# A nanobody against a Phycisphaerales transcriptional repressor

The site on this Phycisphaerales transcriptional repressor posed a problem of mixed chemistry. Prolines and leucines lay among aspartates, arginines and exposed backbone, so a binder had to cover nonpolar surface without stranding polar groups away from water. All structures and binding effects here are model predictions, not experimental findings.

Target sequence: MRIDYHNHMAQRSRYTDEILRVVSDAGRPVSVDEIRDALRESGVGTATVYRVVNNCVEGGKLKKVELPNAAARFEPADLPHHHHFECDSCRKVYDVPGCAQGVADLAPEGFEVSQHEILLKGTCPECQEASV

Starting nanobody: EVQLVESGGGLVQPGGSLRLSCTASGMIYGYYTTGWYRQAPGNQRELAATISSAGLTDYADSVKGRFTISRDKNTVYLQMNSLKPEDTAVYYCHLSLKRGGGKSEDYWGQGTQVTVSS

Numbering runs sequentially along each chain rather than following an antibody scheme. Each round was compared with the baseline, the best design up to that point. Replacements were always in the binder, and the residues they touched belong to the target.

## CDR2 and the target helix

Round 1 made L56I/R99Y. In CDR2, L56 had rested on D17, L20 and R21 of the target helix, while R99 in CDR3 only grazed G27. With the pair in place, the binder was predicted to underperform the baseline, which stayed unchanged. I56 lost D17, and Y99 still only brushed G27. Binder K98 traded its hydrogen bond to the D25 backbone for a salt bridge, and binder S53 lost its backbone bond to D78. Isoleucine branches closer to the main chain and may have fitted the helix less well.

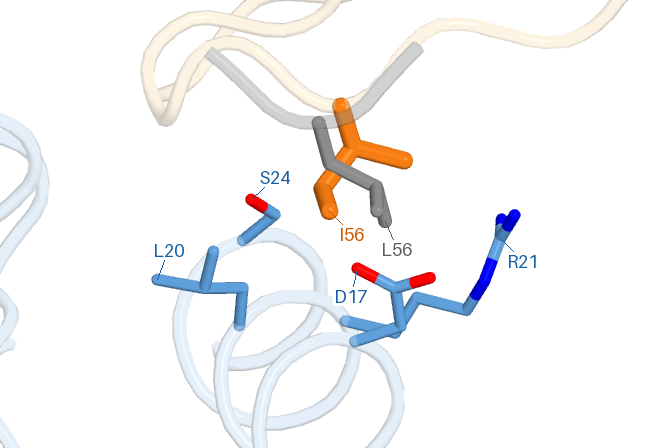
L56I beside target D17, L20 and R21, with the old side chain gray, the new one orange and target residues blue. The close-ups each come from a single predicted structure, whose polar contacts are dashed; the text counts only contacts that most of the models share.

Round 2 made Y29N/S53A. Y29 in CDR1 had lain on D95, V96 and P97 and hydrogen-bonded to the D95 backbone. S53 in CDR2 had touched P76 and shared a backbone hydrogen bond with D78. The predicted effect on binding was favorable, and both replacements entered the baseline. N29 kept only P97, A53 packed on S24 and P76, and the backbone of binder A54 gained a hydrogen bond to S24. Binder Y32 and R71 lost polar links to D78, and L56 left L20. A closer seating of CDR2 against S24 may have outweighed those losses.

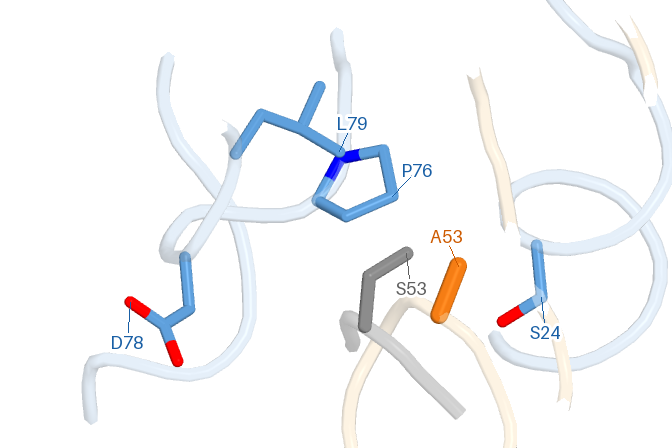
S53A with target S24, P76 and D78.

## CDR3 and the surface around H82

Round 3 made R99Y/G100E in CDR3. R99 had skimmed G27, and G100 had shared a backbone hydrogen bond with it. Applied to the baseline, the pair favored binding in the model and was carried forward. E100 formed salt bridges with R28 and K92, whereas Y99 only brushed D25, A26 and G27. Binder N29 also reached P80. Charge pairing was a plausible reason, although neither replacement was tested alone.

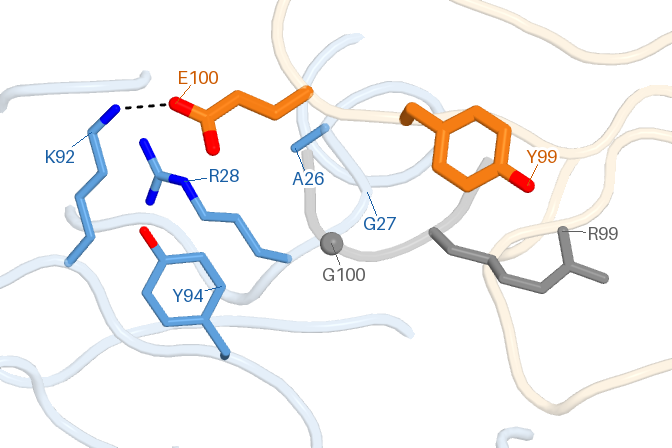
G100E and R99Y near target G27, R28 and K92, with the old binder laid onto the new pose.

Round 4 made N29F/E100Y. N29 had touched P80, and E100 had paired with R28 and K92. With these replacements, the binder was predicted to outbind the baseline and took its place. F29 spread across L79, P80, H82, D95 and P97, and Y100 lay against R28 and Y94. Binder Y31 left A26 but gained packing and a hydrogen bond with D95. Broad ring contacts apparently more than repaid the loss of exposed salt bridges, which compete with water.

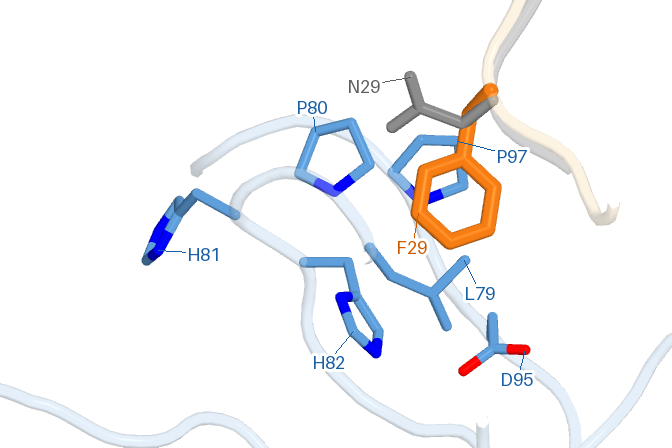
N29F among target L79, P80, H82, D95 and P97.

Round 5 made F29Y/Y100F, adding a hydroxyl to the ring on the L79–P80–H82 patch and removing one from the ring against R28 and Y94. The predicted effect was strongly unfavorable, and neither was kept. Y29 retained only P97, while F100 moved onto L79, H82, D95 and P97, much of the former footprint of F29. The rearrangement suggested that this patch preferred a ring without a hydroxyl.

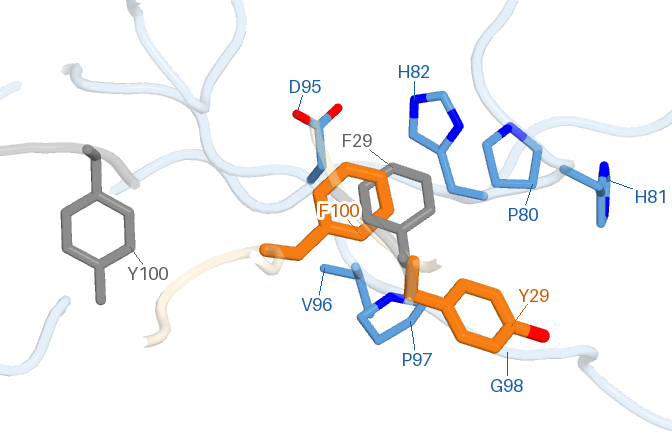
F29Y and Y100F near target P80, H82, D95 and P97.

## CDR1 and CDR3 along the target loops

Round 6 made Y31Q/K98Y. Y31 in CDR1 had packed on G27, R28, P76, L79 and D95, with hydrogen bonds to D95 and the R28 backbone. K98 in CDR3 had leaned on D25. Applied to the baseline, the pair heavily disfavored predicted binding and was dropped. No reliable pose emerged from which to read contacts. Glutamine can hydrogen-bond but probably could not replace the ring's packing, and a positive charge beside D25 was lost too.

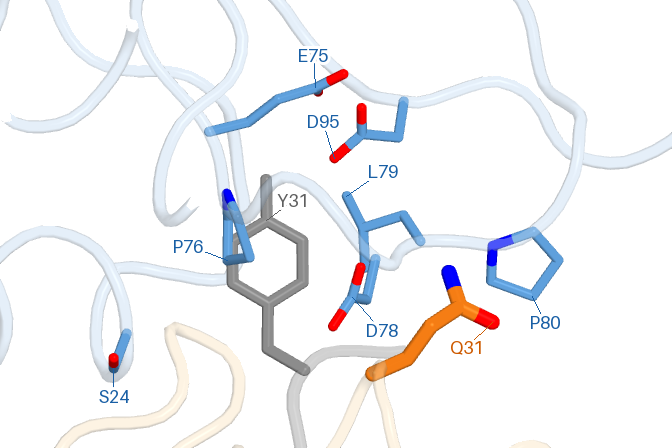
Y31Q near target P76, L79 and D95, with the variant laid onto the earlier design's pose.

Round 7 made Y99L/Y100W. Y99 had grazed D25 through G27, and Y100 had packed on R28 and Y94. With both in place, the binder was predicted to fall far short of the baseline. L99 had no consistent contact, W100 kept only Y94, and binder Y31 stopped packing on D95. The larger indole may have been unable to lie against R28 and Y94 together.

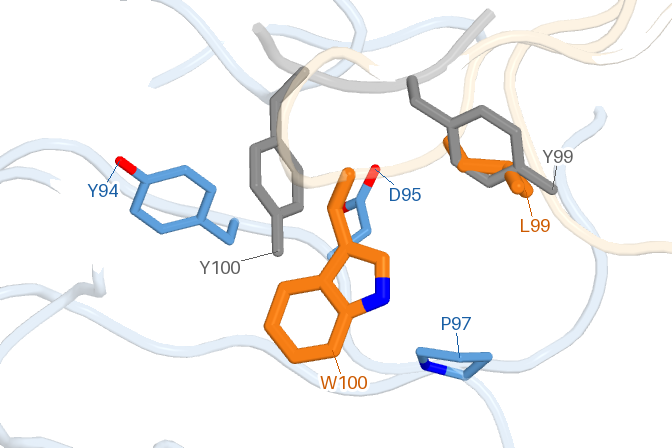
Y100W and Y99L near target Y94, D95 and P97, with the old binder laid onto the new pose.

Round 8 made F29L/Y100F, changing the residues that had covered the H82 patch and the R28–Y94 pair. The computed effect on binding was very unfavorable, so the baseline stood. The model could not place the binder with confidence. Both replacements were hydrophobic, which suggested that hydrophobicity alone was insufficient without the right shape or polar groups.

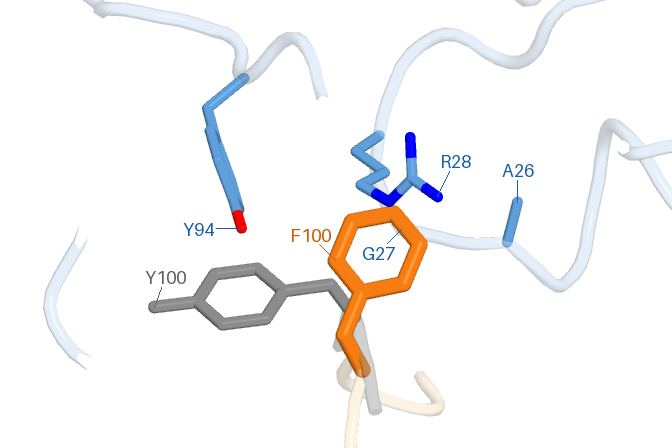
Y100F near target G27, R28 and Y94, with the variant laid onto the earlier design's pose.

Round 9 made Y31F/Y100V. Y31 had hydrogen-bonded to D95 and the R28 backbone, and Y100 had rested on R28 and Y94. Applied to the baseline, the pair sharply disfavored modelled binding and was discarded. The pose was uncertain. Phenylalanine lacks tyrosine's hydrogen-bonding hydroxyl and valine lacks its reach, so either could have been responsible.

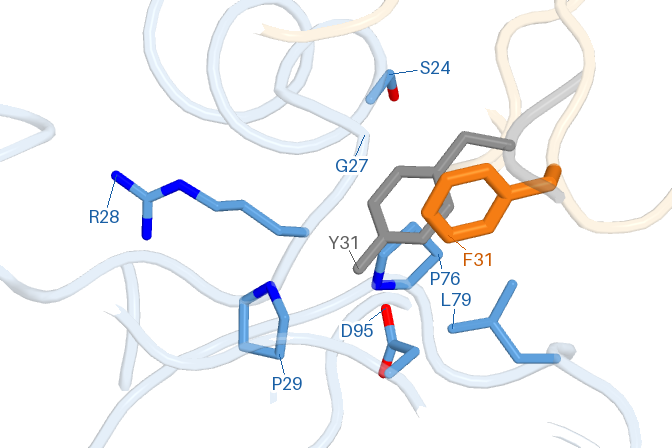
Y31F near target R28, P76, L79 and D95, with the variant laid onto the earlier design's pose.

Round 10 made Y31W/A54T. Y31 had spanned R28, P76, L79 and D95, while A54 in CDR2 had touched P76 and bonded to S24 through its backbone. With this pair, the binder was predicted to underperform the baseline by a wide margin. W31 added V23, S24, A26, P29 and E75, keeping a hydrogen bond to D95 but not to R28. T54 added packing and hydrogen bonds along the helix, at L20 and S24. However, binder Y100 lost both R28 and Y94, so the extra bulk may have gained local contacts by displacing CDR3.

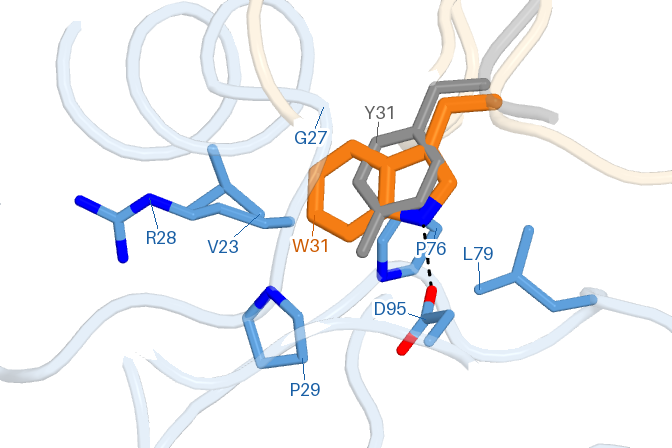
Y31W among target V23, R28, P29, P76 and D95.

Round 11 made F29R/Y99L. F29 had covered L79, P80, H82, D95 and P97, and Y99 had skimmed D25 through G27. The predicted effect was unfavorable, and the pair was not kept. R29 held P80 and H82 and formed a salt bridge with D95, but lost L79 and P97. L99 remained peripheral, and binder Y31 lost D95 entirely. Arginine seemed a partial substitute for the ring, possibly competing with Y31 for the aspartate.

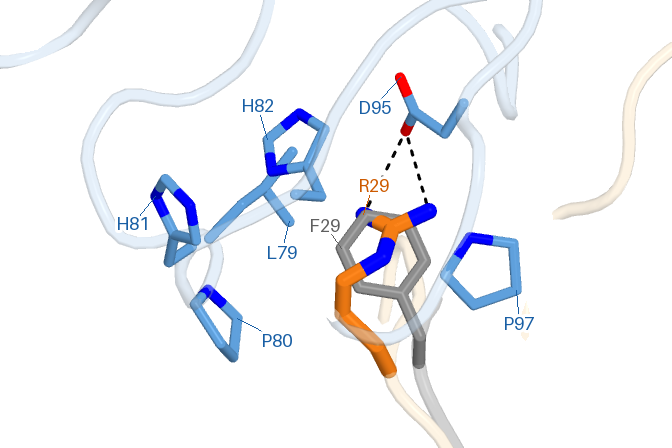
F29R with target P80, H82 and D95.

## CDR1 and its neighboring loops

Round 12 made F29L/L56F. F29 had occupied the H82 patch, and L56 had rested on D17 and R21. Applied to the baseline, this exchange strongly disfavored predicted binding and was dropped. No dependable pose was found. Moving the ring from one position to the other preserved composition but presumably spoiled the fit at one or both.

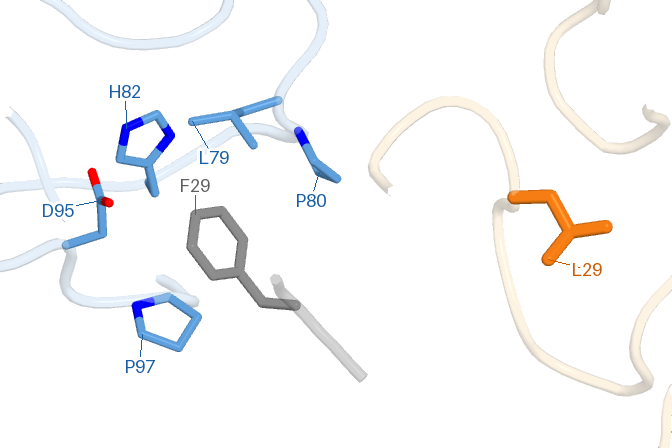
F29L near target L79, P80 and H82, with the variant laid onto the earlier design's pose.

Round 13 made Y31N/A54V. Y31 had bridged R28 and D95, and A54 had sat against S24 and P76. With the pair in place, the binder was expected to lag far behind the baseline. Its placement was unresolved. Asparagine was probably too short for that bridge, and branched valine may have crowded the helix.

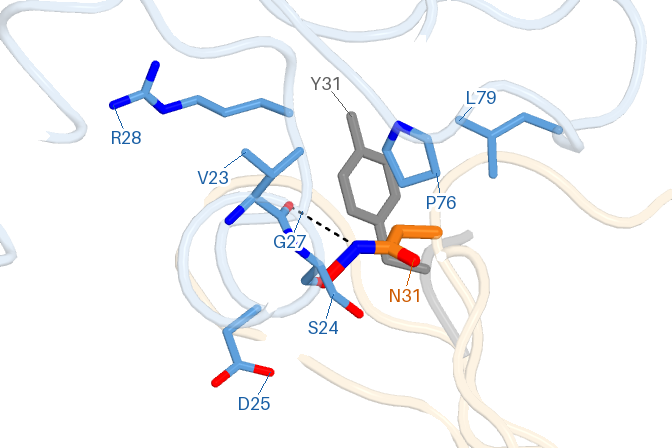
Y31N near target G27, R28, P76 and L79.

Round 14 made F29N/Y99F. F29 had lain across the H82 patch, while Y99 had made only glancing contact around G27. The modelled effect was strongly unfavorable, leaving the baseline unchanged. N29 touched only P97, and F99 had no stable partner. Binder Y31 picked up S24 but stopped packing on D95, K98 left D25, and Y100 left R28. Although asparagine had served in earlier baselines, it seemed too small to support this arrangement.

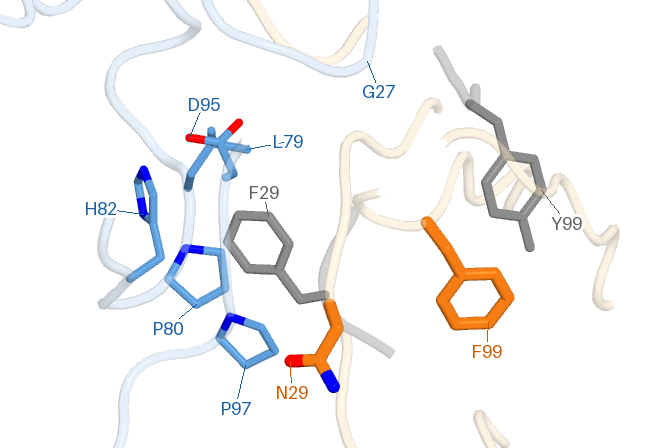
F29N and Y99F near target G27, P80, H82 and P97.

Round 15 made Y31W/L56K. Y31 had packed between the G27–R28 loop and P76, L79 and D95, and L56 had touched D17 and R21. Applied to the baseline, the pair greatly disfavored computed binding and was set aside. There was no trustworthy pose. Tryptophan may have been too bulky, and lysine near D17 would also have faced the like charge of R21.

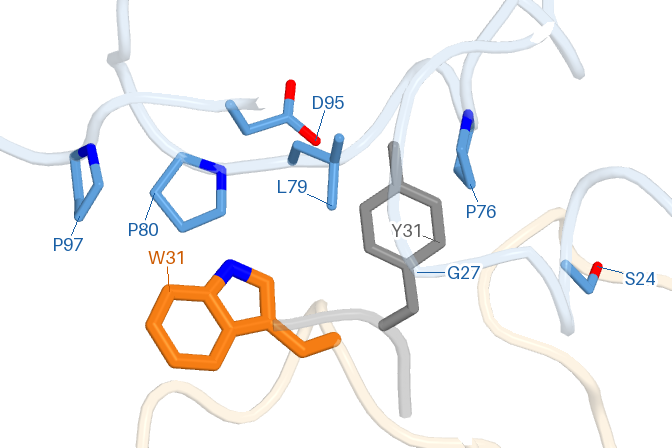
Y31W near target G27, P76, L79 and D95, with the variant laid onto the earlier design's pose.

Round 16 made A53H/L56E in CDR2. A53 had packed on S24 and P76, and L56 on D17 and R21. With both replaced, the binder was predicted to trail the baseline badly. The model settled on no clear pose. Histidine may have overfilled alanine's space, while glutamate could attract R21 but repel D17.

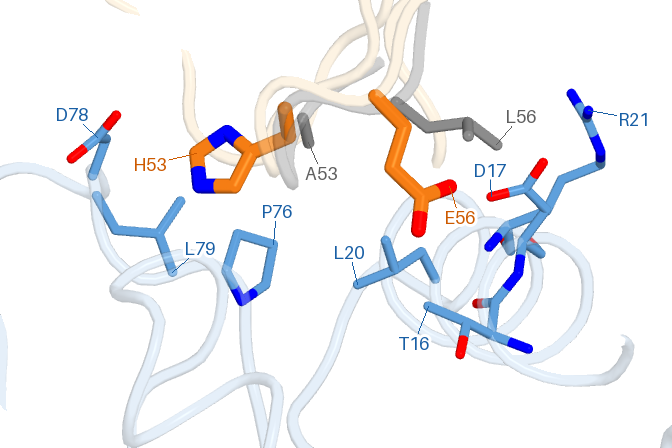
A53H and L56E near target D17, R21 and P76, with the variant laid onto the earlier design's pose.

Round 17 made Y31M/A54F. Y31 had supplied packing and hydrogen bonds at R28 and D95, and A54 had adjoined S24 and P76. The predicted effect was very unfavorable, and neither replacement was retained. Contacts could not be assigned reliably. Methionine offered neither ring nor hydroxyl, and phenylalanine probably needed more room than the helix allowed.

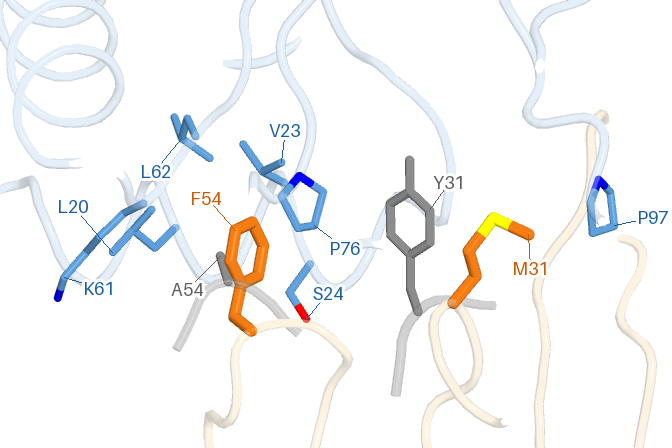
Y31M and A54F near target L20, V23, S24 and P76.

Round 18 made F29L/A53S. F29 had stretched from L79 to P97, and A53 had touched S24 and P76. Applied to the baseline, the pair strongly disfavored predicted binding and was dropped. L29 kept only P97. S53 held P76 and recovered its backbone bond to D78, but binder A54 lost its bond to S24 and Y31 lost D95. The restored bond apparently could not offset the thinner CDR1 packing and the lost hold on S24.

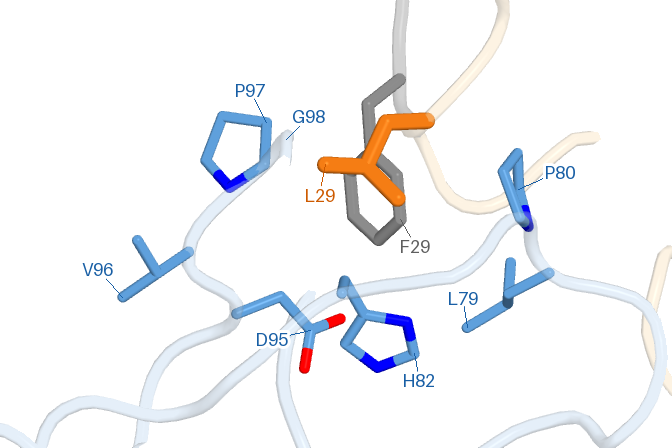
F29L near target L79, P80, H82 and P97.

## What this target wants

The best design was the baseline from round 4, carrying Y29F/S53A/R99Y/G100Y relative to the start. Its predicted binding was far better than that of the starting nanobody, and its interface was modelled with confidence.

Final nanobody: EVQLVESGGGLVQPGGSLRLSCTASGMIFGYYTTGWYRQAPGNQRELAATISAAGLTDYADSVKGRFTISRDKNTVYLQMNSLKPEDTAVYYCHLSLKYYGGKSEDYWGQGTQVTVSS

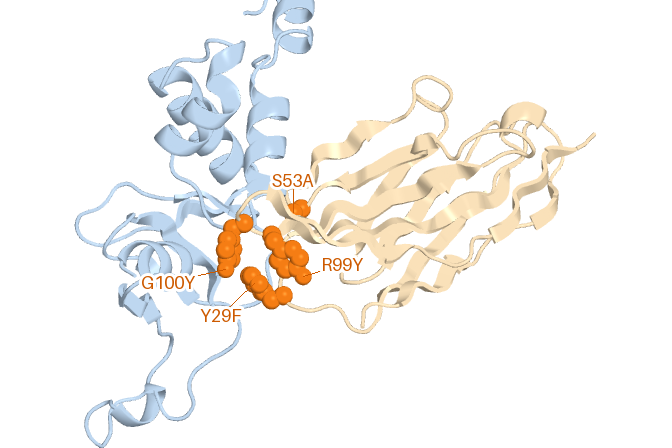
The whole final complex, with the target pale blue, the binder pale orange and side chains that differ from the start as orange spheres.

Because replacements came in pairs, individual preferences remain inferences. The predictions favored aromatic side chains at three binder positions: phenylalanine at 29 across target L79, P80, H82, D95 and P97, tyrosine at 31 hydrogen-bonded to D95 and the R28 backbone, and tyrosine at 100 against R28 and Y94.

In CDR2, they favored alanines at 53 and 54 beside target S24 and P76, with S52 hydrogen-bonded to S24 and leucine at 56 over D17 and R21. In CDR3, K98 rested on target D25, while position 99 contributed little direct contact.

The predictions argued against shrinking or enlarging the three rings, adding or removing their hydroxyls, putting bulk at 53 or 54, and placing a charge at 56. An extra salt bridge or hydrogen bond was not favored when it came at the expense of the aromatic packing.